Student: An isoleucine sits on a loop of this tRNA-binding protein, between a short helix and a strand, and a 67-residue minibinder is modelled against it.

The target is: MDGPAEQSHAAGKDDRGDDAARKGGPGERSHSAPTSGHPRSEPTSSHPLQYPDFEKVDMRVGVVTDAREFPEARRPAYQLWIDFGSLGVKRASAQITRHYQPAELIGRRVIAVVNFPPKQIGPFRSEVLVLGAYDEAGEVILLHPDKPVAPGSKIG

The starting binder is: SLEEELEELAARIRTMQQTLRRMARRLIEMRASGASGEDAEEYEEILEVAQRNLRRFAKKYRALRAQ

Predicted structure:
């Protein structure tokens, strides 16, 4: 679900519940942050979240080992390779080009959802959703642990 | 400031060094456990890129420090 409804896009680079954030793909709502506005602050559901629902989302700390330009992506993005320790290295497509350059990402700790189905984006298999907060322009600021923790550490 | 840049780069170098040690150990374990040769080769290629990135950082650190 790299579109709005069915893929790895959420509060991070990919919109939760859809693929291809900021994409004009058919039948999917945009995954991208608004260019002129703020992310919506309204609740996404009228039903209270239950703890087992939260537990379904497997979030881990990883260390970026490589970052590259991603010209095949329809929206500006980088390809990332991220070490999650015992879970291995996983790939991500991340729409973080406004505030970050590839070189500064390498060796950085990030937080990602690791249990989405993989998504093919051109020749690139995206496996995880890297998480961030949206600034006032709707661009992503990455999340990271406040202090060093091992790659693969679980978020709770 | 230059001092802050050097500190940040040093921290990222240390993080990468630790990561490469874990990845190298994992590659050994993959081969010992009978992982397919294709899986181990792909992982080794990823490790090699990470090693090149660390070498670039070490070179950048030395160049910045020599200013």
């Amino acid at each position: 679900m790299d579109g709005p409804a069915e893929q790895s896009h959420a509060a991070g680079k990919d919109d939760r519940g859809d693929d291809a954030a900021r994409k004009g793909g058919p039948g999917e709502r945009s995954h991208s942050a608004p260019t002129s506005g703020h992310p919506r602050s309204e609740p996404t559901s009228s039903h209270p979240l239950q703890y087992p629902d939260f537990e379904k989302v497997d979030m881990r700390v990883g260390v970026v080992t490589d970052a590259r330009e991603f010209p095949e992506a329809r929206r500006p993005a980088y390809q990332l390779w991220i070490d999650f320790g015992s879970l291995g290295v996983k790939r991500a497509s991340a729409q973080i080009t406004r505030h970050y350059q590839p070189a500064e990402l390498i060796g950085r700790r990030v937080i990602a959802v690791v249990n989405f189905p993989p998504k093919q984006i051109g020749p690139f298999r995206s496996e995880v959703l890297v998480l961030g907060a949206y600034d006032e322009a709707g661009e992503v600021i990455l999340l990271h642990p406040d202090k060093p923790v091992a790659p693969g550490s679980k978020i709770g | 400031s230059l001092e802050e840049e050097l500190e940040e780069l040093a921290a990222r170098i240390r993080t990468m060094q630790q990561t490469l040690r874990r990845m190298a150990r994992r590659l050994i374990e993959m081969r010992a456990s009978g992982a397919s040769g294709e899986d181990a080769e792909e992982y080794e290629e990823i490790l090699e890129v990470a090693q090149r990135n660390l070498r670039r950082f070490a070179k950048k650190y030395r160049a910045l420090r020599a200013q």

How do they meet?

Tutor: The binder's first helix brings Arg12 and Met16 to that isoleucine, target Ile106, and its second brings Asn53 and Phe57. Both helices continue across the neighbouring strands. All structures and changes in binding here come from computation, not experiment.

Student: Each design builds on the best so far, the parent sequence. What happens with aspartate in place of Glu8?

Tutor: Predicted affinity increases. Neither side chain at this first-helix position holds a steady contact with the target in this comparison, so the contacts leave the gain unexplained. Asp8 joins the parent sequence.

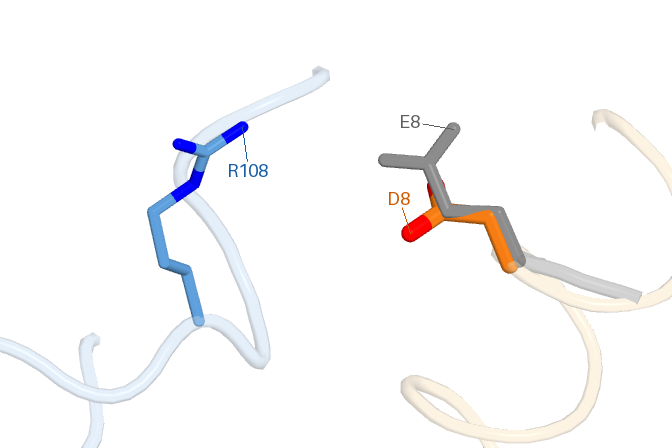
Aspartate in place of Glu8 near target Arg108, with the old side chain gray, the new one orange and target residues blue. In every panel, a dashed line is a polar contact in that particular model; the text counts only contacts that most of the models share.

Student: And lysine in place of Glu44?

Tutor: The design ranks about the same. The mutation reverses a charge on the second helix, but neither residue engages the target. The parent sequence stays as it is.

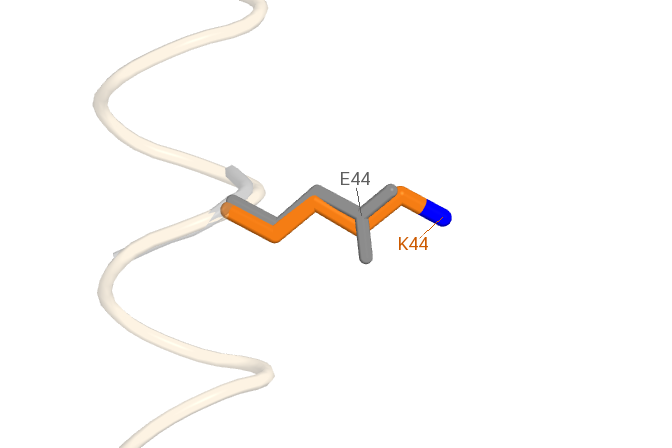
Lysine in place of Glu44, with no target residue close enough to draw.

Student: What about alanine in place of Thr19, with leucine in place of Phe57?

Tutor: This is expected to be a stronger binder. Ala19 rests against target Asp83 as threonine does, and Leu57 takes over the ring's contact with target Ile106. Smaller side chains may fit these spots more comfortably, though neither mutation can be credited separately. Both are carried forward.

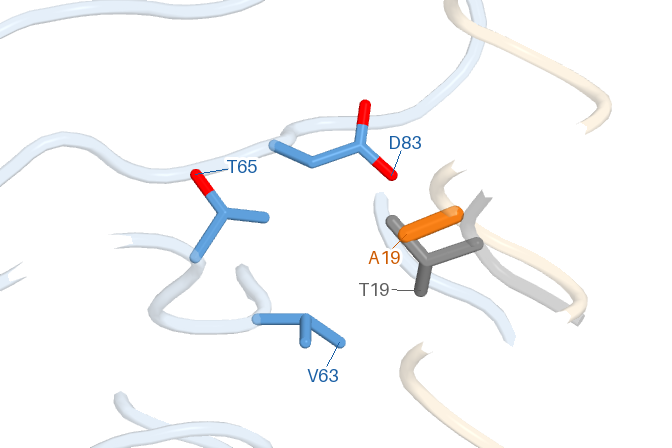
Alanine in place of Thr19, beside target Val63, Thr65 and Asp83.

Student: Tyrosine in place of Thr15, together with asparagine in place of Ala50?

Tutor: That ranks lower, so neither is kept. Tyr15 retains the contact with target Val63 and adds target Arg109, while Asn50, like alanine, only grazes target Thr65. Farther along, binder Arg26 loses target Ser86 and Gly88. The added bulk may shift how the helices lie.

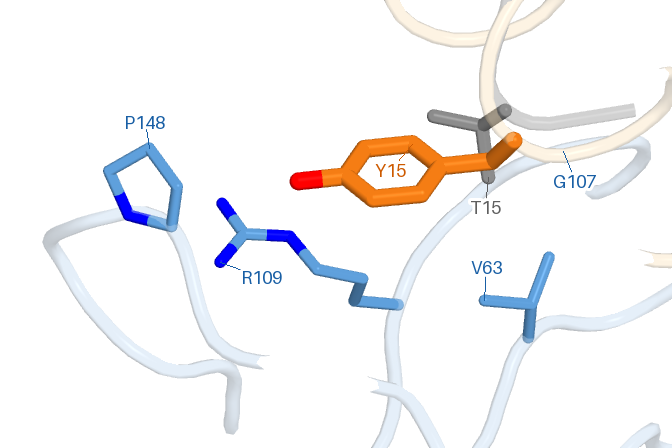
Tyrosine in place of Thr15, near target Val63 and Arg109.

Student: How does tryptophan in place of Arg26 fare, with tyrosine in place of Asn53?

Tutor: Predicted affinity decreases sharply, and the pair is dropped. In the parent sequence, Arg26 hydrogen-bonds to the backbone of target Ser86, and Asn53 to the target's Thr65 backbone and Asp66. Large rings plausibly cannot reproduce those bonds, but the design has no reliable placement, so its contacts are unknown.

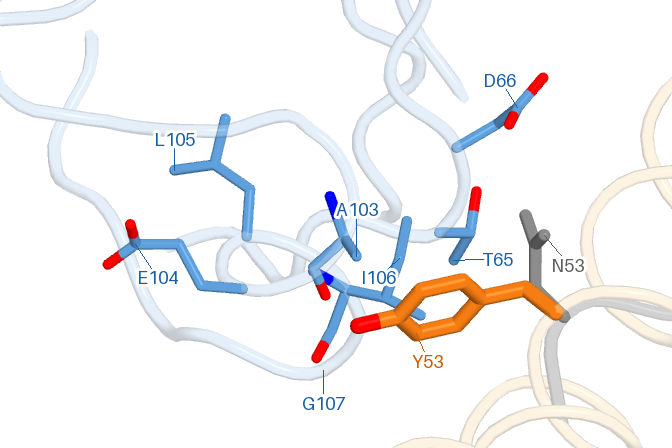
Tyrosine in place of Asn53, laid onto the parent's pose near target Thr65, Asp66 and Ile106.

Student: Asparagine in place of Ala24?

Tutor: Predicted affinity is essentially unchanged. Neither residue at this first-helix position makes a lasting contact with the target, and Ala24 stays.

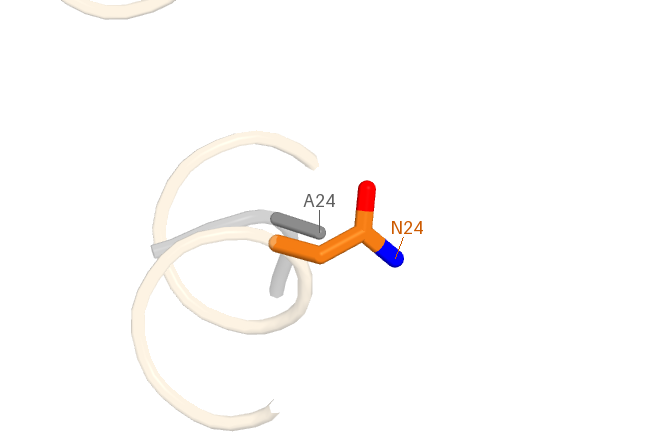
Asparagine in place of Ala24, with no target residue near enough to show.

Student: What of tryptophan in place of Met16, plus leucine in place of Met23?

Tutor: A far weaker binder is expected, so both methionines remain. Met16 lies against target Thr65, Ile106 and Gly107, and Met23 against target Val89. A rigid indole may not fit where flexible methionine does, but the new binding mode is uncertain and either mutation could be responsible.

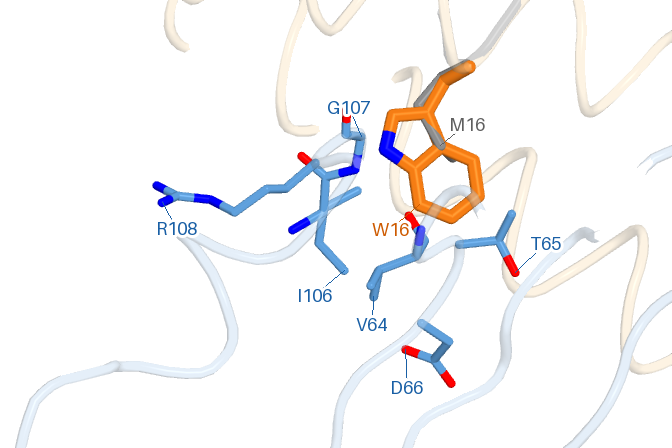
Tryptophan in place of Met16, overlaid on the parent's pose by target Thr65, Ile106 and Gly107.

Student: Suppose we have asparagine in place of Arg12 and threonine in place of Leu57.

Tutor: The design ranks lower and is set aside. Arg12 hydrogen-bonds to the backbone of target Ala103, Glu104 and Ile106, whereas the shorter asparagine keeps only the bond to Ile106. Thr57 also just brushes that isoleucine, which leucine packs against. Either loss could matter.

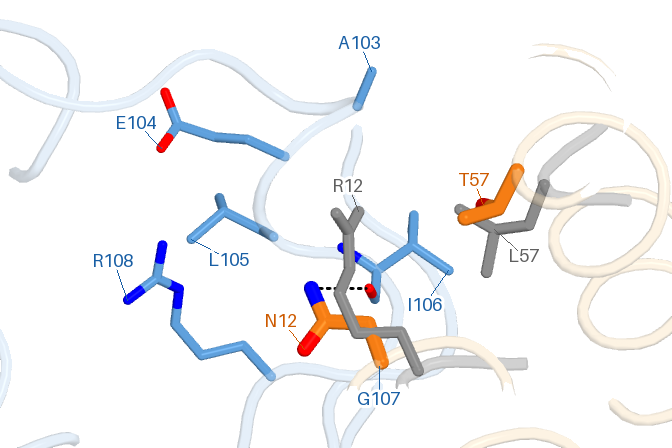
Asparagine in place of Arg12 and threonine in place of Leu57, around target Ala103 through Arg108.

Student: And isoleucine in place of Arg12, alone?

Tutor: There is a large decrease in predicted affinity. Isoleucine's side chain cannot donate hydrogen bonds and scarcely reaches target Ile106 and Gly107, and binder Leu57 loses its contact too. Arginine, which stays, probably suits this spot because the end of the target's helix exposes carbonyl oxygens to a long, positively charged donor.

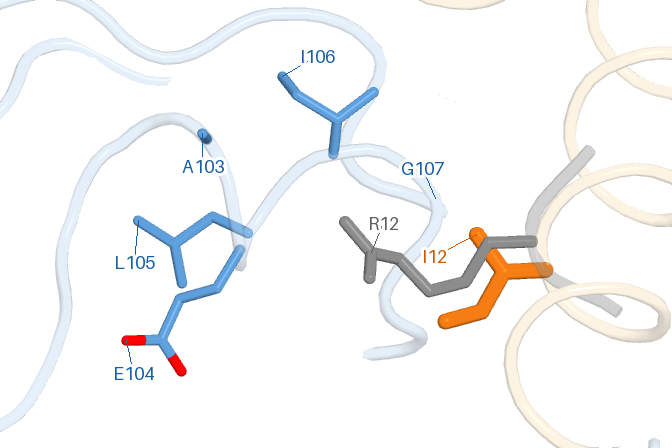
Isoleucine in place of Arg12, beside target Ala103 through Gly107.

Student: What about tyrosine in place of Met16, with threonine in place of Asn53?

Tutor: It ranks far lower and is discarded. No trustworthy pose emerges, so only the old contacts offer clues. Met16 and Asn53 both meet target Thr65 and Ile106. Tyrosine may crowd that patch, or threonine may be too short for asparagine's hydrogen bonds.

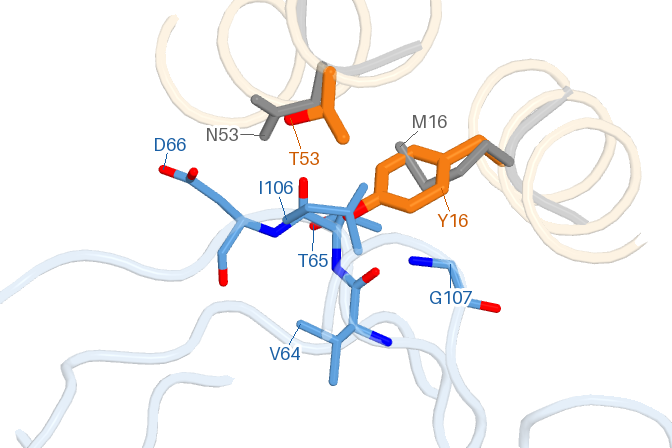
Tyrosine in place of Met16 and threonine in place of Asn53, laid onto the parent's pose near target Thr65, Asp66 and Ile106.

Student: Glutamate in place of Ala11?

Tutor: The ranking hardly moves. Glu11 forms a salt bridge with target Arg109, where alanine has no steady partner. Exposed ion pairs often gain little because water already solvates both charges, which may apply here. Ala11 is retained.

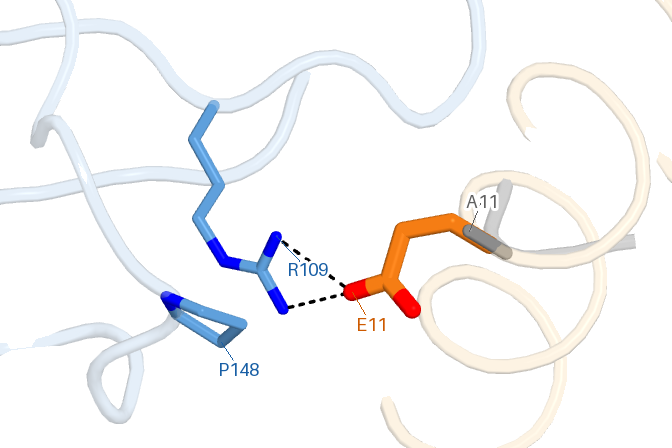
Glutamate in place of Ala11, near target Arg109 and Pro148.

Student: Alanine in place of Arg22?

Tutor: This is expected to bind about as well as the parent sequence. Arg22 makes a salt bridge with target Asp83 and leans on target Pro151, and alanine does neither. Those contacts seem dispensable, or perhaps binder Met23 compensates by settling against target Asp83. With no gain, Arg22 stays.

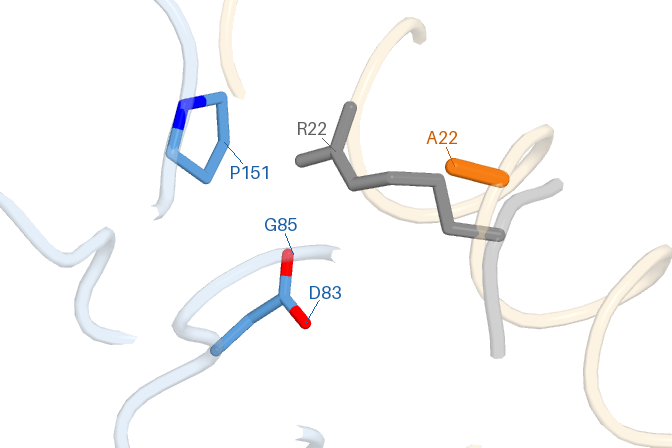
Alanine in place of Arg22, near target Asp83, Gly85 and Pro151.

Student: What does phenylalanine in place of Tyr43 do?

Tutor: Predicted affinity holds level. Either ring reaches from the second helix to target Val89, suggesting that the hydroxyl adds little. The parent sequence keeps tyrosine.

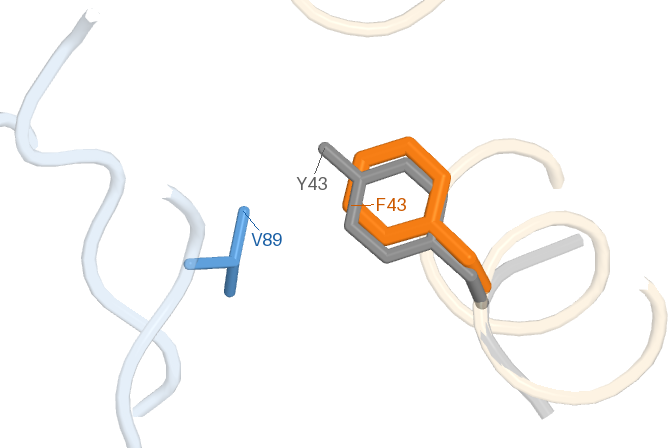
Phenylalanine in place of Tyr43, beside target Val89.

Student: And threonine in place of Arg12?

Tutor: A weaker binder is expected, so arginine remains. Thr12 touches target Gly107 but makes none of the backbone hydrogen bonds, and binder Leu57 slips off target Ile106. A polar group is apparently not enough without arginine's reach.

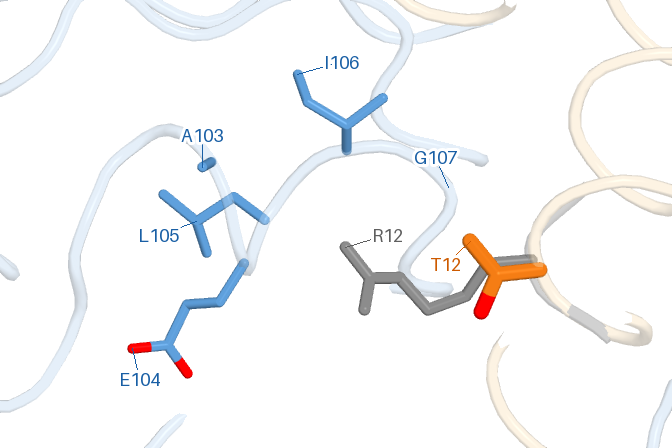
Threonine in place of Arg12, by target Ala103 through Gly107.

Student: How about combining phenylalanine in place of Tyr43 with lysine in place of Glu44?

Tutor: Together they rank about level with the parent sequence. Phe43 preserves the packing against target Val89, and Lys44 finds no steady partner. The pair is not adopted.

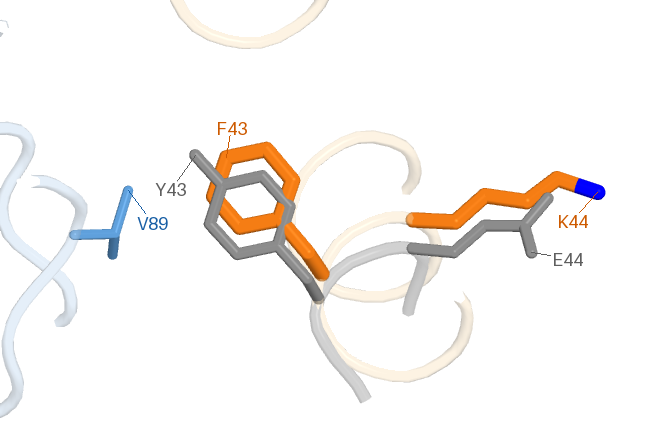
Phenylalanine in place of Tyr43 and lysine in place of Glu44, with target Val89.

Student: Tyrosine in place of Ala50?

Tutor: Predicted affinity decreases steeply. Tyrosine presses on target Thr65, which alanine only skims, but binder Met16 loses that same threonine. Binder Arg26 and Leu57 also part from target Gly88 and Ile106, respectively. The ring probably acts as a wedge, and Ala50 stays.

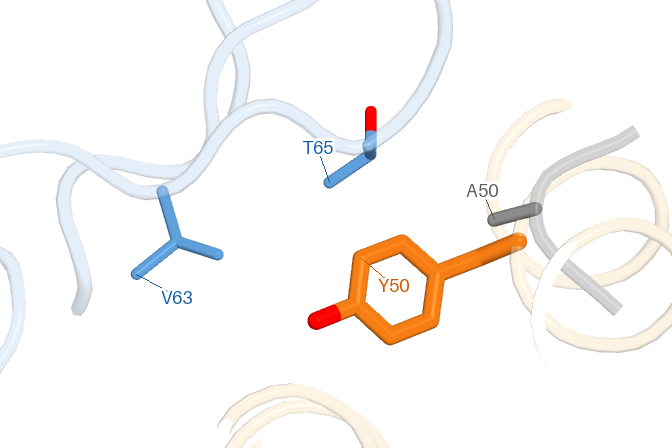
Tyrosine in place of Ala50, near target Val63 and Thr65.

Student: What happens with leucine in place of Met16?

Tutor: There is no clear change in predicted affinity. Leucine keeps target Thr65 but gives up target Ile106 and Gly107, while binder Thr15 gains a hydrogen bond to target Arg109. An aliphatic side chain of similar size seems tolerated, though Met16 is retained.

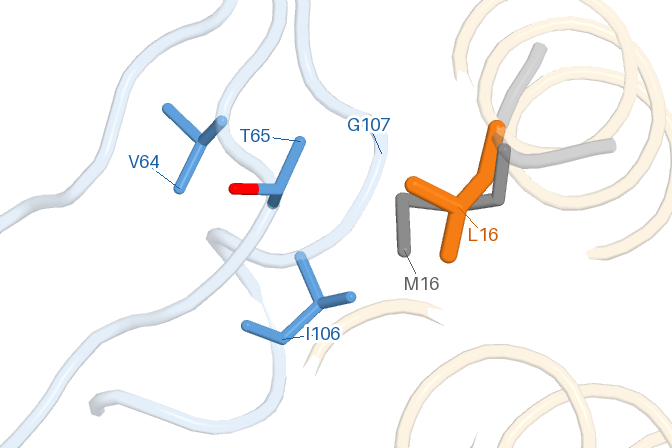
Leucine in place of Met16, beside target Thr65, Ile106 and Gly107.

Student: Serine in place of Ala19, with phenylalanine in place of Leu57?

Tutor: That design ranks lower and is not kept. Ser19 adds a hydrogen bond to target Asp83, and Phe57 meets target Ile106 as leucine does. The bond may not repay the cost of taking a hydroxyl out of water, or the ring may fit less well. The two effects cannot be separated.

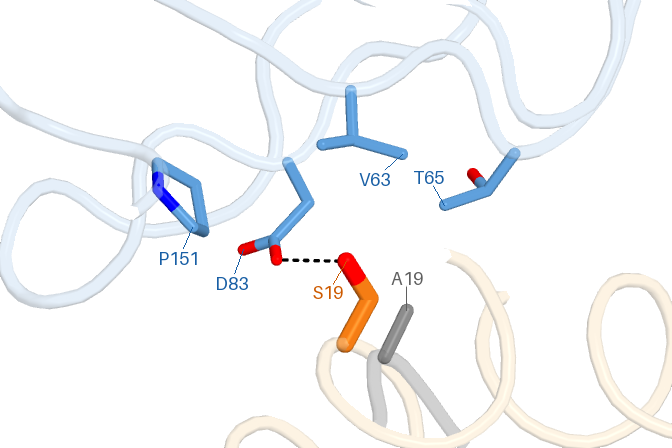
Serine in place of Ala19, near target Val63, Thr65 and Asp83.

Student: And lysine in place of Glu44, with alanine in place of Val49?

Tutor: Predicted affinity increases, and both mutations enter the parent sequence. Val49 sits against target Asp66, whereas alanine only grazes target Asp66 and Arg68. Lys44 has no steady contact and makes little difference in the earlier designs, which points toward Ala49. Perhaps withdrawing a greasy group from the aspartate leaves its charge better solvated.

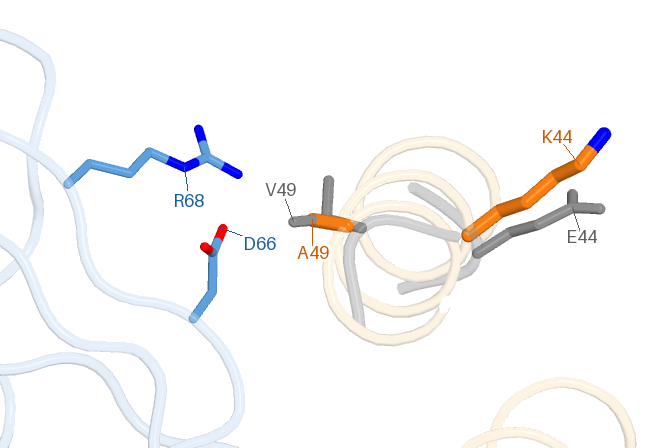
Alanine in place of Val49 and lysine in place of Glu44, with target Asp66 and Arg68.

Student: Which design is best overall?

Tutor: That one, with the sequence: SLEEELEDLAARIRTMQQALRRMARRLIEMRASGASGEDAEEYKEILEAAQRNLRRLAKKYRALRAQ

It carries Asp8, Ala19, Lys44, Ala49 and Leu57, and ranks far higher than the start. Its interface is confidently predicted, and here binder Asp8 forms a salt bridge with target Arg108.

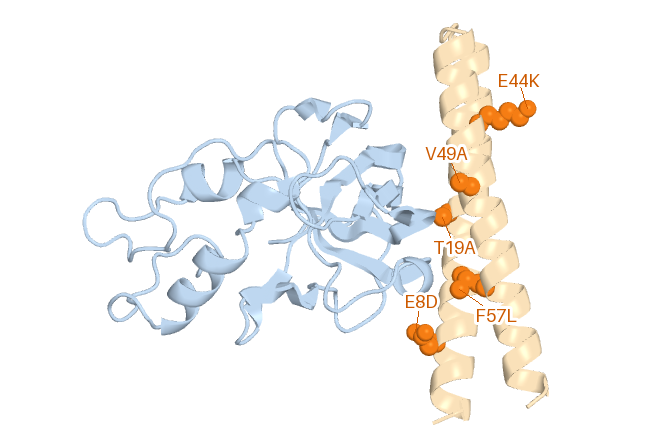
The final complex, with the target pale blue, the binder pale orange and side chains that differ from the start as orange spheres.

Student: So what does this target want from a binder?

Tutor: The predictions most clearly favor arginine at binder position 12, bonding to the backbone of target Ala103, Glu104 and Ile106. Nearby they favor methionine or leucine at 16. They also favor a hydrogen-bonding Asn53, Leu57 against target Ile106, and small alanines at 19 and 49 facing the target's aspartates, although that evidence comes from paired mutations.

Farther along, binder Met23 and either tyrosine or phenylalanine at 43 cover target Val89. Binder Ile46 meets target Trp81 and binder Glu42 pairs with target Arg91, though no design tests those two.

The predictions offer little reward for a salt bridge at binder position 11 or 22. They disfavor shorter side chains at 12 and a bulky ring at 50, and probably large rings at 16 and 53 too.